The target is a MutT/NUDIX family protein from Paenibacillus.

Target sequence: MEVSVGVQAVIIENNKILTIKKRDDDSSDATYILPGGKQEFGETLEQAVCREVFEEVGIAVNVDDFLFLREFIGANHENAEANKNLQIVSPIFLCSIKSSNDIPLTPPNPDPDQIGVEWIPLNELVKLRFYPKELIPQLIKVGNGNKPSRCYVGDIN

Starting minibinder sequence: VEKLLRIIARFREQVRRRREGRDEADVLAAMAEFLQVRIRADVRKGMTEEDLRRVERALREVVEEAEGNADALRDARATLRVFRETVREERRRR

The predicted pose of the binder on its target:
Amino acid sequence: MEVSVGVQAVIIENNKILTIKKRDDDSSDATYILPGGKQEFGETLEQAVCREVFEEVGIAVNVDDFLFLREFIGANHENAEANKNLQIVSPIFLCSIKSSNDIPLTPPNPDPDQIGVEWIPLNELVKLRFYPKELIPQLIKVGNGNKPSRCYVGDIN
Amino acid sequence: VEKLLRIIARFREQVRRRREGRDEADVLAAMAEFLQVRIRADVRKGMTEEDLRRVERALREVVEEAEGNADALRDARATLRVFRETVREERRRR
């Protein structure tokens, strides 16, 4: 078991945040998460977040600022038994779209569990299964042009 | 390997956009570099010979798609080269 680094991107335009929609089981609603993924050997954190946005969304981004340092200790949250071996340190960056390409709503060849890419109004995140749920108030602040209250947010989901 | 093939398909779409003049050369170059990072990571974790053949075929198809545009061809060829070199390095390490 090891601790990994999983970078995440906050991309906000017109008071909407870009999310990755994930398949849930057949009897539940979908889940929504930030674009992101594991840092690979030889990358900086900013390189990793740009690469992961390319992989999951298909766009190029600028990294504008560092927002949060999140942790996820799988044993401490829902589905603890399934996630007991998962522990992630998650730097979260504010990113802006660099290319003038169309913003994809559904990638042409999604991962098996990825249903799509969606812009979600910030004020609607609380109605959805968005994770990390505890970050929503701070994301609303960022969308209003304000700085986060605290950058280190700890073990949240 | 299925995730890597999907990322290669995205790169192929960007090559097509570049050929059509709908995108910038520096965007394609950045995406090629990102794909090269993913390739090195996945090949070094180990792939079956069948999966290696599937990935090489997909990358050769991107090179064919890139014909007629110098920037796209350069980036597609560099990506295939990274794949082949990484596979060669992994075979020697064994």

Every structure and change in binding described here is computed rather than measured.

True or false: Val37Leu would boost the binder's predicted affinity for the target. Val37, on the binder's second helix, rests against target Glu40, Glu43 and Arg51.

Prediction: False; expected affinity falls sharply. The candidate finds no reliable binding position, so there are no new contacts to explain why. The starting design remains the parent sequence, the best so far and the basis for further mutations.

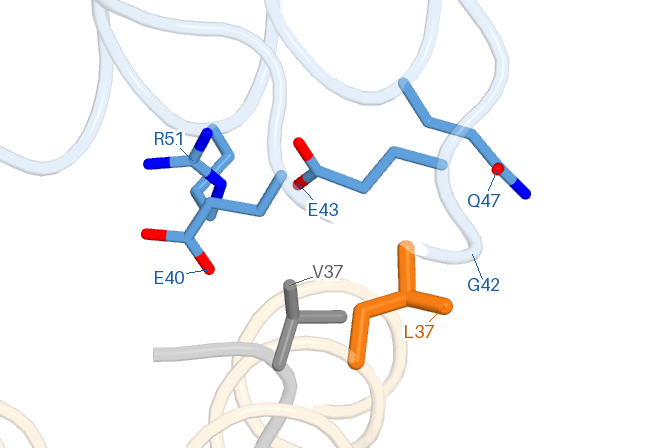
Val37Leu, with the old side chain gray, the new one orange, and target residues including Glu40, Glu43 and Arg51 blue. Only one of the repeated predictions is pictured each time, with dashes for its possible hydrogen bonds; some don't hold up in repeat predictions, and the text doesn't count them.

Would the Phe34Ala candidate be preferred over the parent sequence for engaging the target? Phe34, on the second helix, lies against target Cys50, Arg51 and Phe54.

Prediction: Yes, it is modelled to bind far better, and it becomes the parent sequence. Ala34 still meets Arg51 and Phe54, while binder Asp23 gains a hydrogen bond to target Ser100 and binder Val27 reaches target Lys98. The bulky ring probably keeps the helix from settling closely.

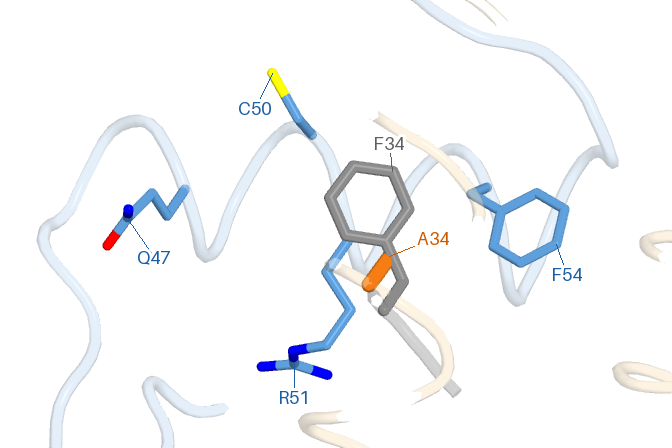
Phe34Ala beside target Cys50, Arg51 and Phe54.

Can I order Asp26Thr without worrying about losing binding? Asp26, on the second helix, forms a salt bridge with target Lys98.

Prediction: Yes, binding is expected to hold steady. Thr26 only grazes Lys98, which suggests the salt bridge is dispensable. With no gain, the parent sequence keeps Asp26.

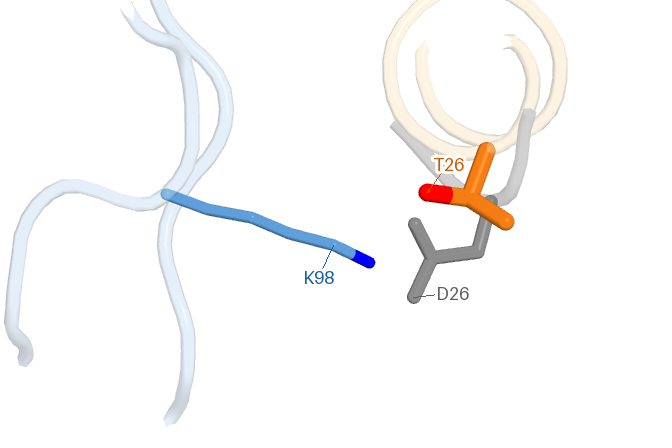
Asp26Thr beside target Lys98.

Should Phe11Val be avoided? Phe11, on the binder's first helix, only brushes target Phe54.

Prediction: Yes, computed binding drops steeply. Val11 makes fuller contact with Phe54, but interactions elsewhere rearrange: binder Arg18 gains a salt bridge to target Asp102, for example, while binder Met31 loses target Ile59. The large ring may help hold the binder's helices in position.

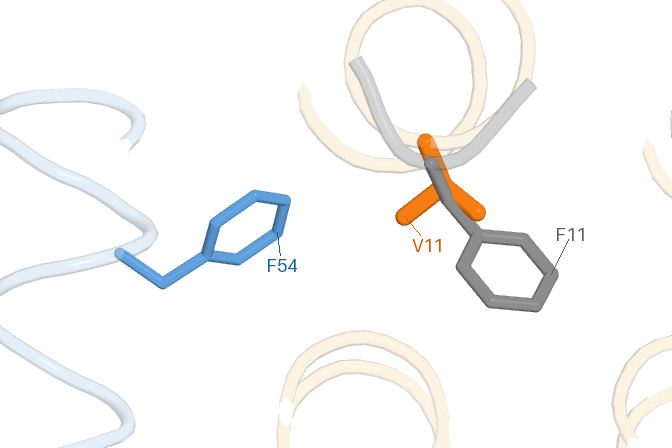
Phe11Val beside target Phe54.

Is the interaction with the target likely to be reinforced by Arg38His? Arg38, on the second helix, forms salt bridges with target Glu40 and Glu55, close to the like charge of target Arg51.

Prediction: No, it is predicted to be severely undermined, and no dependable complex emerges. Histidine is shorter and mostly uncharged, so it probably cannot bridge these glutamates.

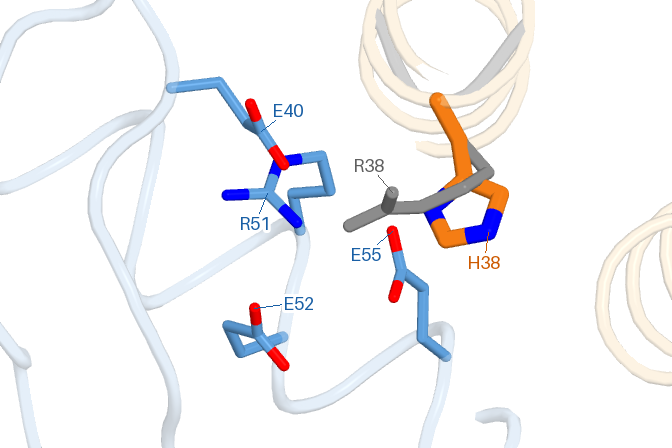
Arg38His, overlaid on the parent sequence's pose, with target Glu40, Arg51, Glu52 and Glu55.

I'm deciding whether to order Arg10Asp+Asp23Leu. Is it predicted to bind better or worse than the parent sequence? First-helix Arg10 touches target Phe54 and Gly58 and hydrogen-bonds to the Glu55 backbone, while second-helix Asp23 hydrogen-bonds to target Ser100.

Prediction: Worse; modelled binding drops greatly. The binder shifts, leaving Asp10 against target Pro108 and Leu23 just reaching target Asn101, and binder Ile7 loses Phe54. The missing hydrogen bonds may be responsible, but the two mutations' effects cannot be separated.

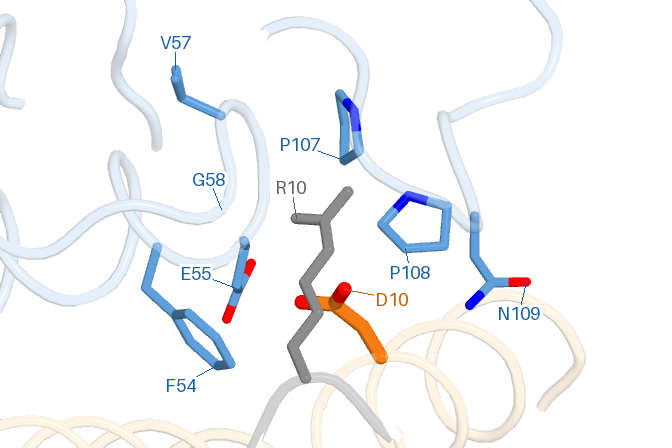
Arg10Asp with target Phe54, Glu55, Gly58 and Pro108.

True or false: Asp26Lys would boost predicted affinity. It reverses the charge of the binder residue paired with target Lys98.

Prediction: False; modelled affinity goes far down. Lys26 finds no lasting partner, and binder Asp23 loses its bond to target Ser100. Since uncharged threonine is tolerated here, repulsion from Lys98 is a likelier cause than the missing salt bridge.

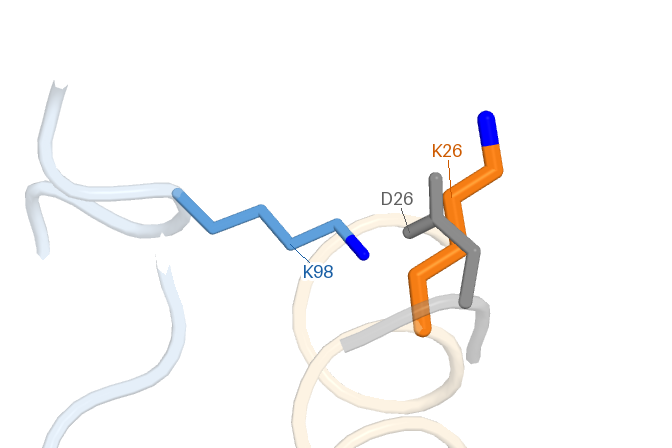
Asp26Lys beside target Lys98.

Would Phe11Leu be preferred over the parent sequence? It replaces the first-helix ring that lightly touches target Phe54.

Prediction: No, the parent sequence is expected to bind far better. Leu11 has no consistent target contact, and binder Asp23 and Arg38 lose some of theirs. Valine and leucine are both hydrophobic and both fare poorly, which suggests that phenylalanine's size or shape matters here.

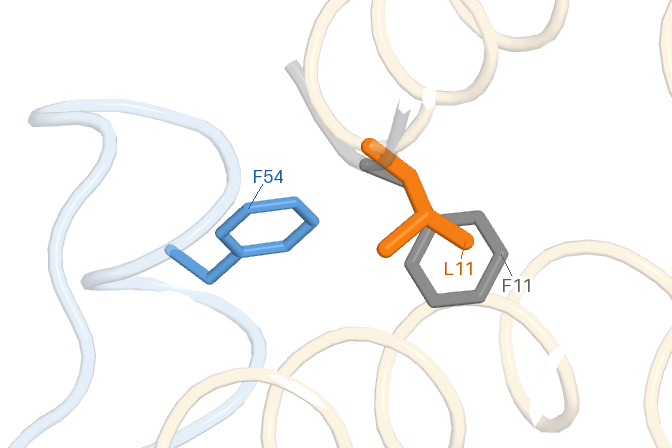
Phe11Leu beside target Phe54.

Can I order Ala34Gln+Val37Ile without worrying about losing binding? Binder Ala34 sits against target Arg51 and Phe54, and binder Val37 against target Glu40, Glu43 and Arg51.

Prediction: No, a large drop is expected, and the candidate cannot be placed on the target with confidence. Glutamine may bring back the crowding suspected with Phe34, although the larger isoleucine could also contribute.

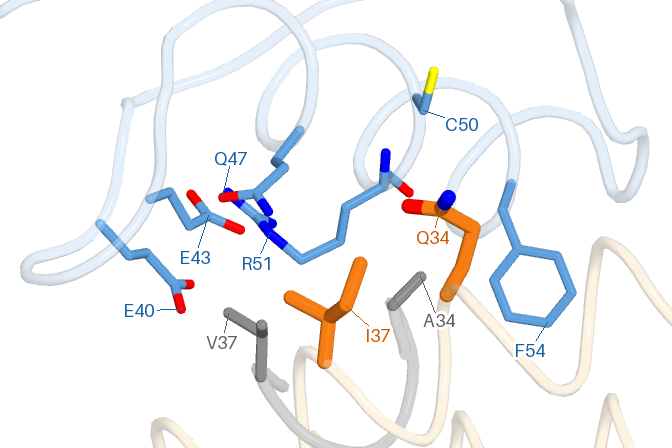
Ala34Gln+Val37Ile with target Glu40, Glu43, Arg51 and Phe54.

Should Asp26Thr+Val27Ile be avoided? On the second helix, Asp26 pairs with target Lys98, and Val27 nestles against target Lys98 and Ser99.

Prediction: Yes, computed binding falls heavily, with no convincing bound arrangement. Asp26Thr alone is neutral, so the harm likely comes from Val27Ile or from the combination. There may be little room for anything larger than valine against this loop.

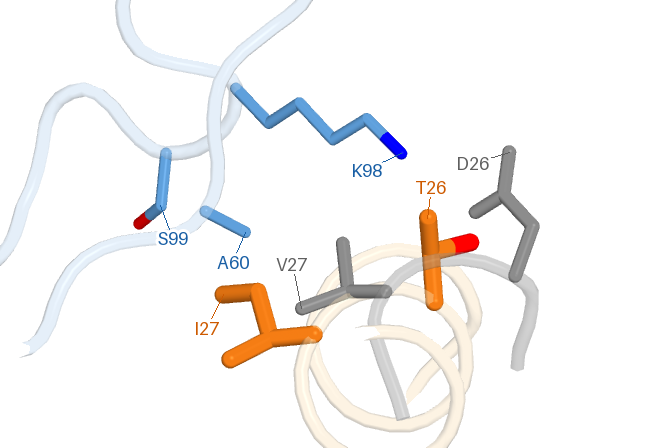
Asp26Thr+Val27Ile with target Ala60, Lys98 and Ser99.

Is the interaction likely to be reinforced by Asp23Ser? Binder Asp23 hydrogen-bonds to both the backbone and side chain of target Ser100.

Prediction: No, it is predicted to weaken. Ser23 makes no stable contact with the target, perhaps because serine is too short, and lacks the charge, to hold those bonds.

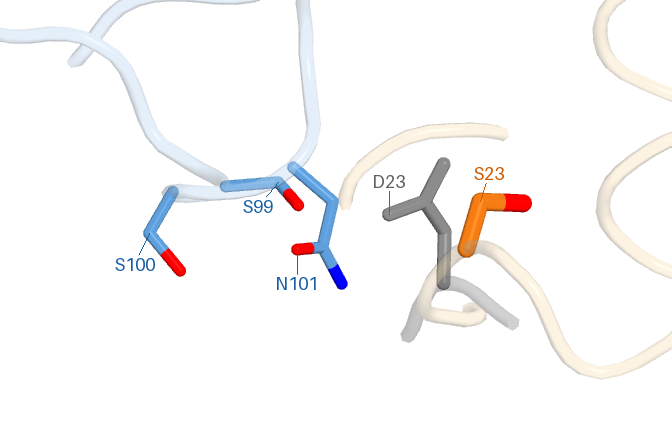
Asp23Ser with target Ser99, Ser100 and Asn101.

I'm considering Arg10Tyr. Is it expected to bind better or worse than the parent sequence? Binder Arg10 lies along target Phe54 and Gly58 and hydrogen-bonds to the Glu55 backbone.

Prediction: Better; modelled binding improves, and the mutation joins Phe34Ala in the parent sequence. Tyr10 keeps Phe54 and Gly58, reaches target Pro104 and Pro108, and hydrogen-bonds to the Gly58 backbone. Its ring and hydroxyl seem to suit a surface that mixes nonpolar groups with exposed backbone. Binder Lys3, Arg6 and Ile7 also pick up target Asn109, although the links from binder Arg6 to target Asp111 and binder Asp23 to target Ser100 disappear.

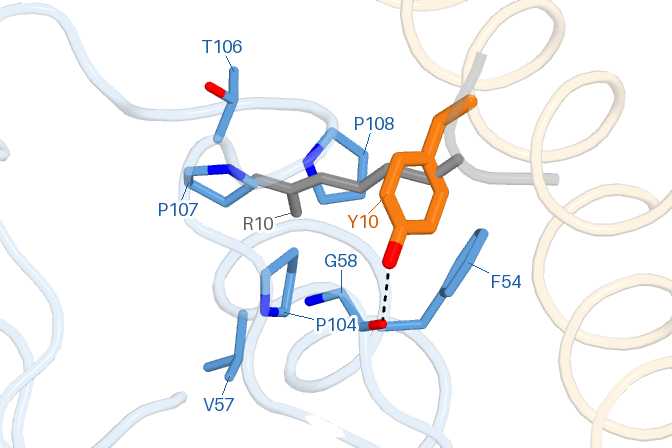
Arg10Tyr with target Phe54, Gly58, Pro104 and Pro108.

True or false: Arg6Tyr+Val37Leu would boost predicted affinity. First-helix Arg6 now hydrogen-bonds to target Asn109, and binder Val37 touches target Glu43 and Arg51.

Prediction: True, expected affinity goes up, and both mutations enter the parent sequence. Tyr6 lies against target Pro108 and Asn109, and Leu37 against target Gln47 and Arg51. Aromatic rings often pair well with proline, which may help, but neither mutation is tested alone in this background. Val37Leu is very damaging in the starting design, so its effect appears to depend on context, possibly the room left by Phe34Ala one helical turn away.

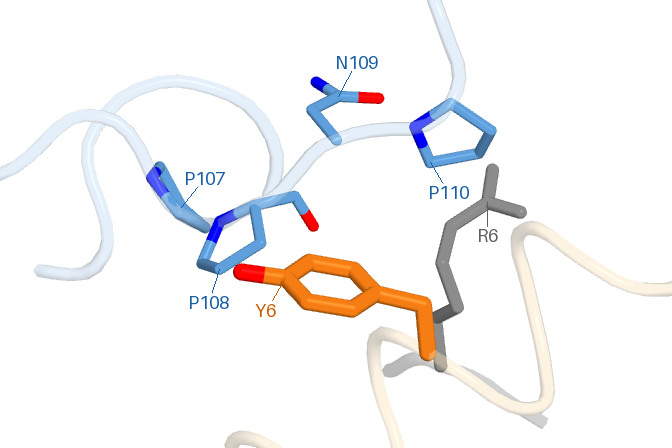
Arg6Tyr with target Pro107, Pro108, Asn109 and Pro110.

Would Val27Tyr+Met31His be preferred over the parent sequence? On the second helix, Val27 meets target Lys98 and Ser99, and Met31 covers target Phe54 and Ile59.

Prediction: No, the parent sequence is computed to bind far better. The binder moves, bringing Tyr27 to target Phe54, Gly58 and Asn101, while His31 retains only Phe54. Binder Ile7 and Tyr10 both lose Phe54. The new tyrosine may displace them, and polar histidine may suit this hydrophobic patch poorly, but neither can be singled out.

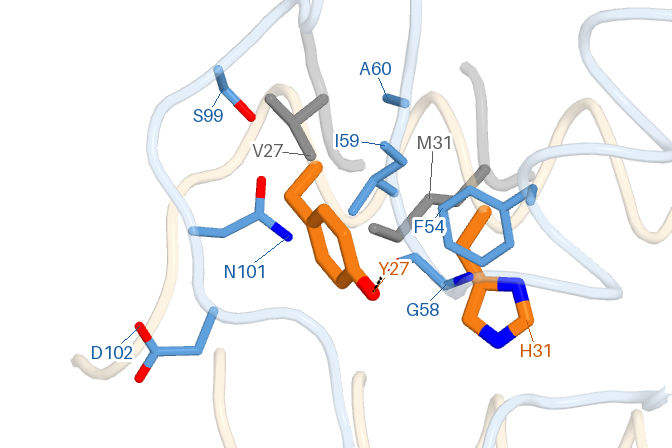
Val27Tyr+Met31His with target Phe54, Gly58, Ile59 and Asn101.

Can I order Lys45Glu without worrying about losing binding? Lys45, on the second helix, forms a salt bridge with target Glu40.

Prediction: Yes, predicted binding stays about level. Glu45 has no persistent target contact, so the bridge probably contributes little, as is common for exposed charge pairs. The parent sequence keeps Lys45.

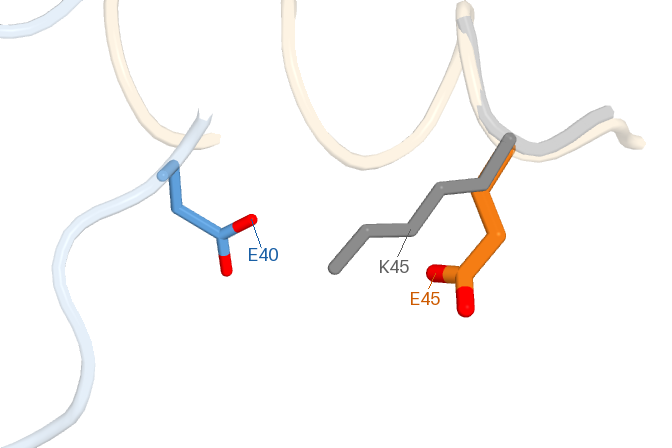
Lys45Glu beside target Glu40.

The best candidate overall carries Arg6Tyr+Arg10Tyr+Phe34Ala+Val37Leu. Its interface is confidently modelled, and it is predicted to bind far better than the starting design.

Final sequence: VEKLLYIIAYFREQVRRRREGRDEADVLAAMAEALQLRIRADVRKGMTEEDLRRVERALREVVEEAEGNADALRDARATLRVFRETVREERRRR

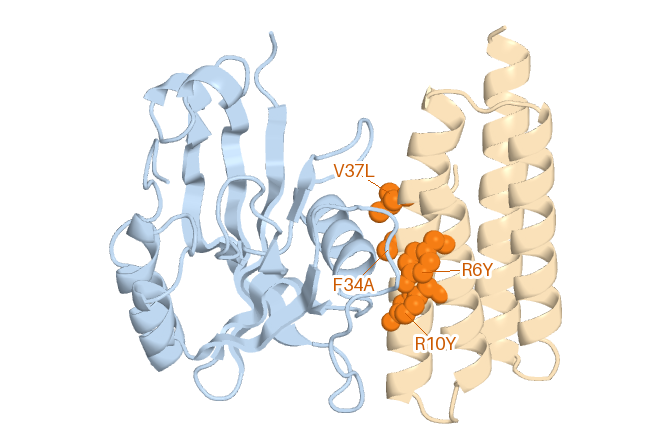
The final complex, with the target pale blue, the binder pale orange and the side chains that differ from the start as orange spheres.

What does this target want from a binder?

The predictions favor a largely nonpolar face around target Phe54, supplied by binder Ile7, Tyr10, Met31 and Ala34. Position 34 does best small, and position 10 does best with tyrosine, which also bonds to the target backbone. On either side, binder Tyr6 against target Pro108 and binder Leu37 against target Gln47 and Arg51 are favored as a pair, with Ala34 and Tyr10 already in place. The predictions also favor keeping the binder's long, positive Arg38 for target Glu40 and Glu55, its compact Val27 beside target Lys98, and its Phe11, despite that ring's slight direct contact.

The salt bridges from binder positions 26 and 45 appear optional. What the predictions disfavor is bulk at 34, positive charge at 26, smaller aliphatic side chains at 11, histidine at 38 and serine at 23, along with the tested combinations that enlarge position 27 or put aspartate at 10.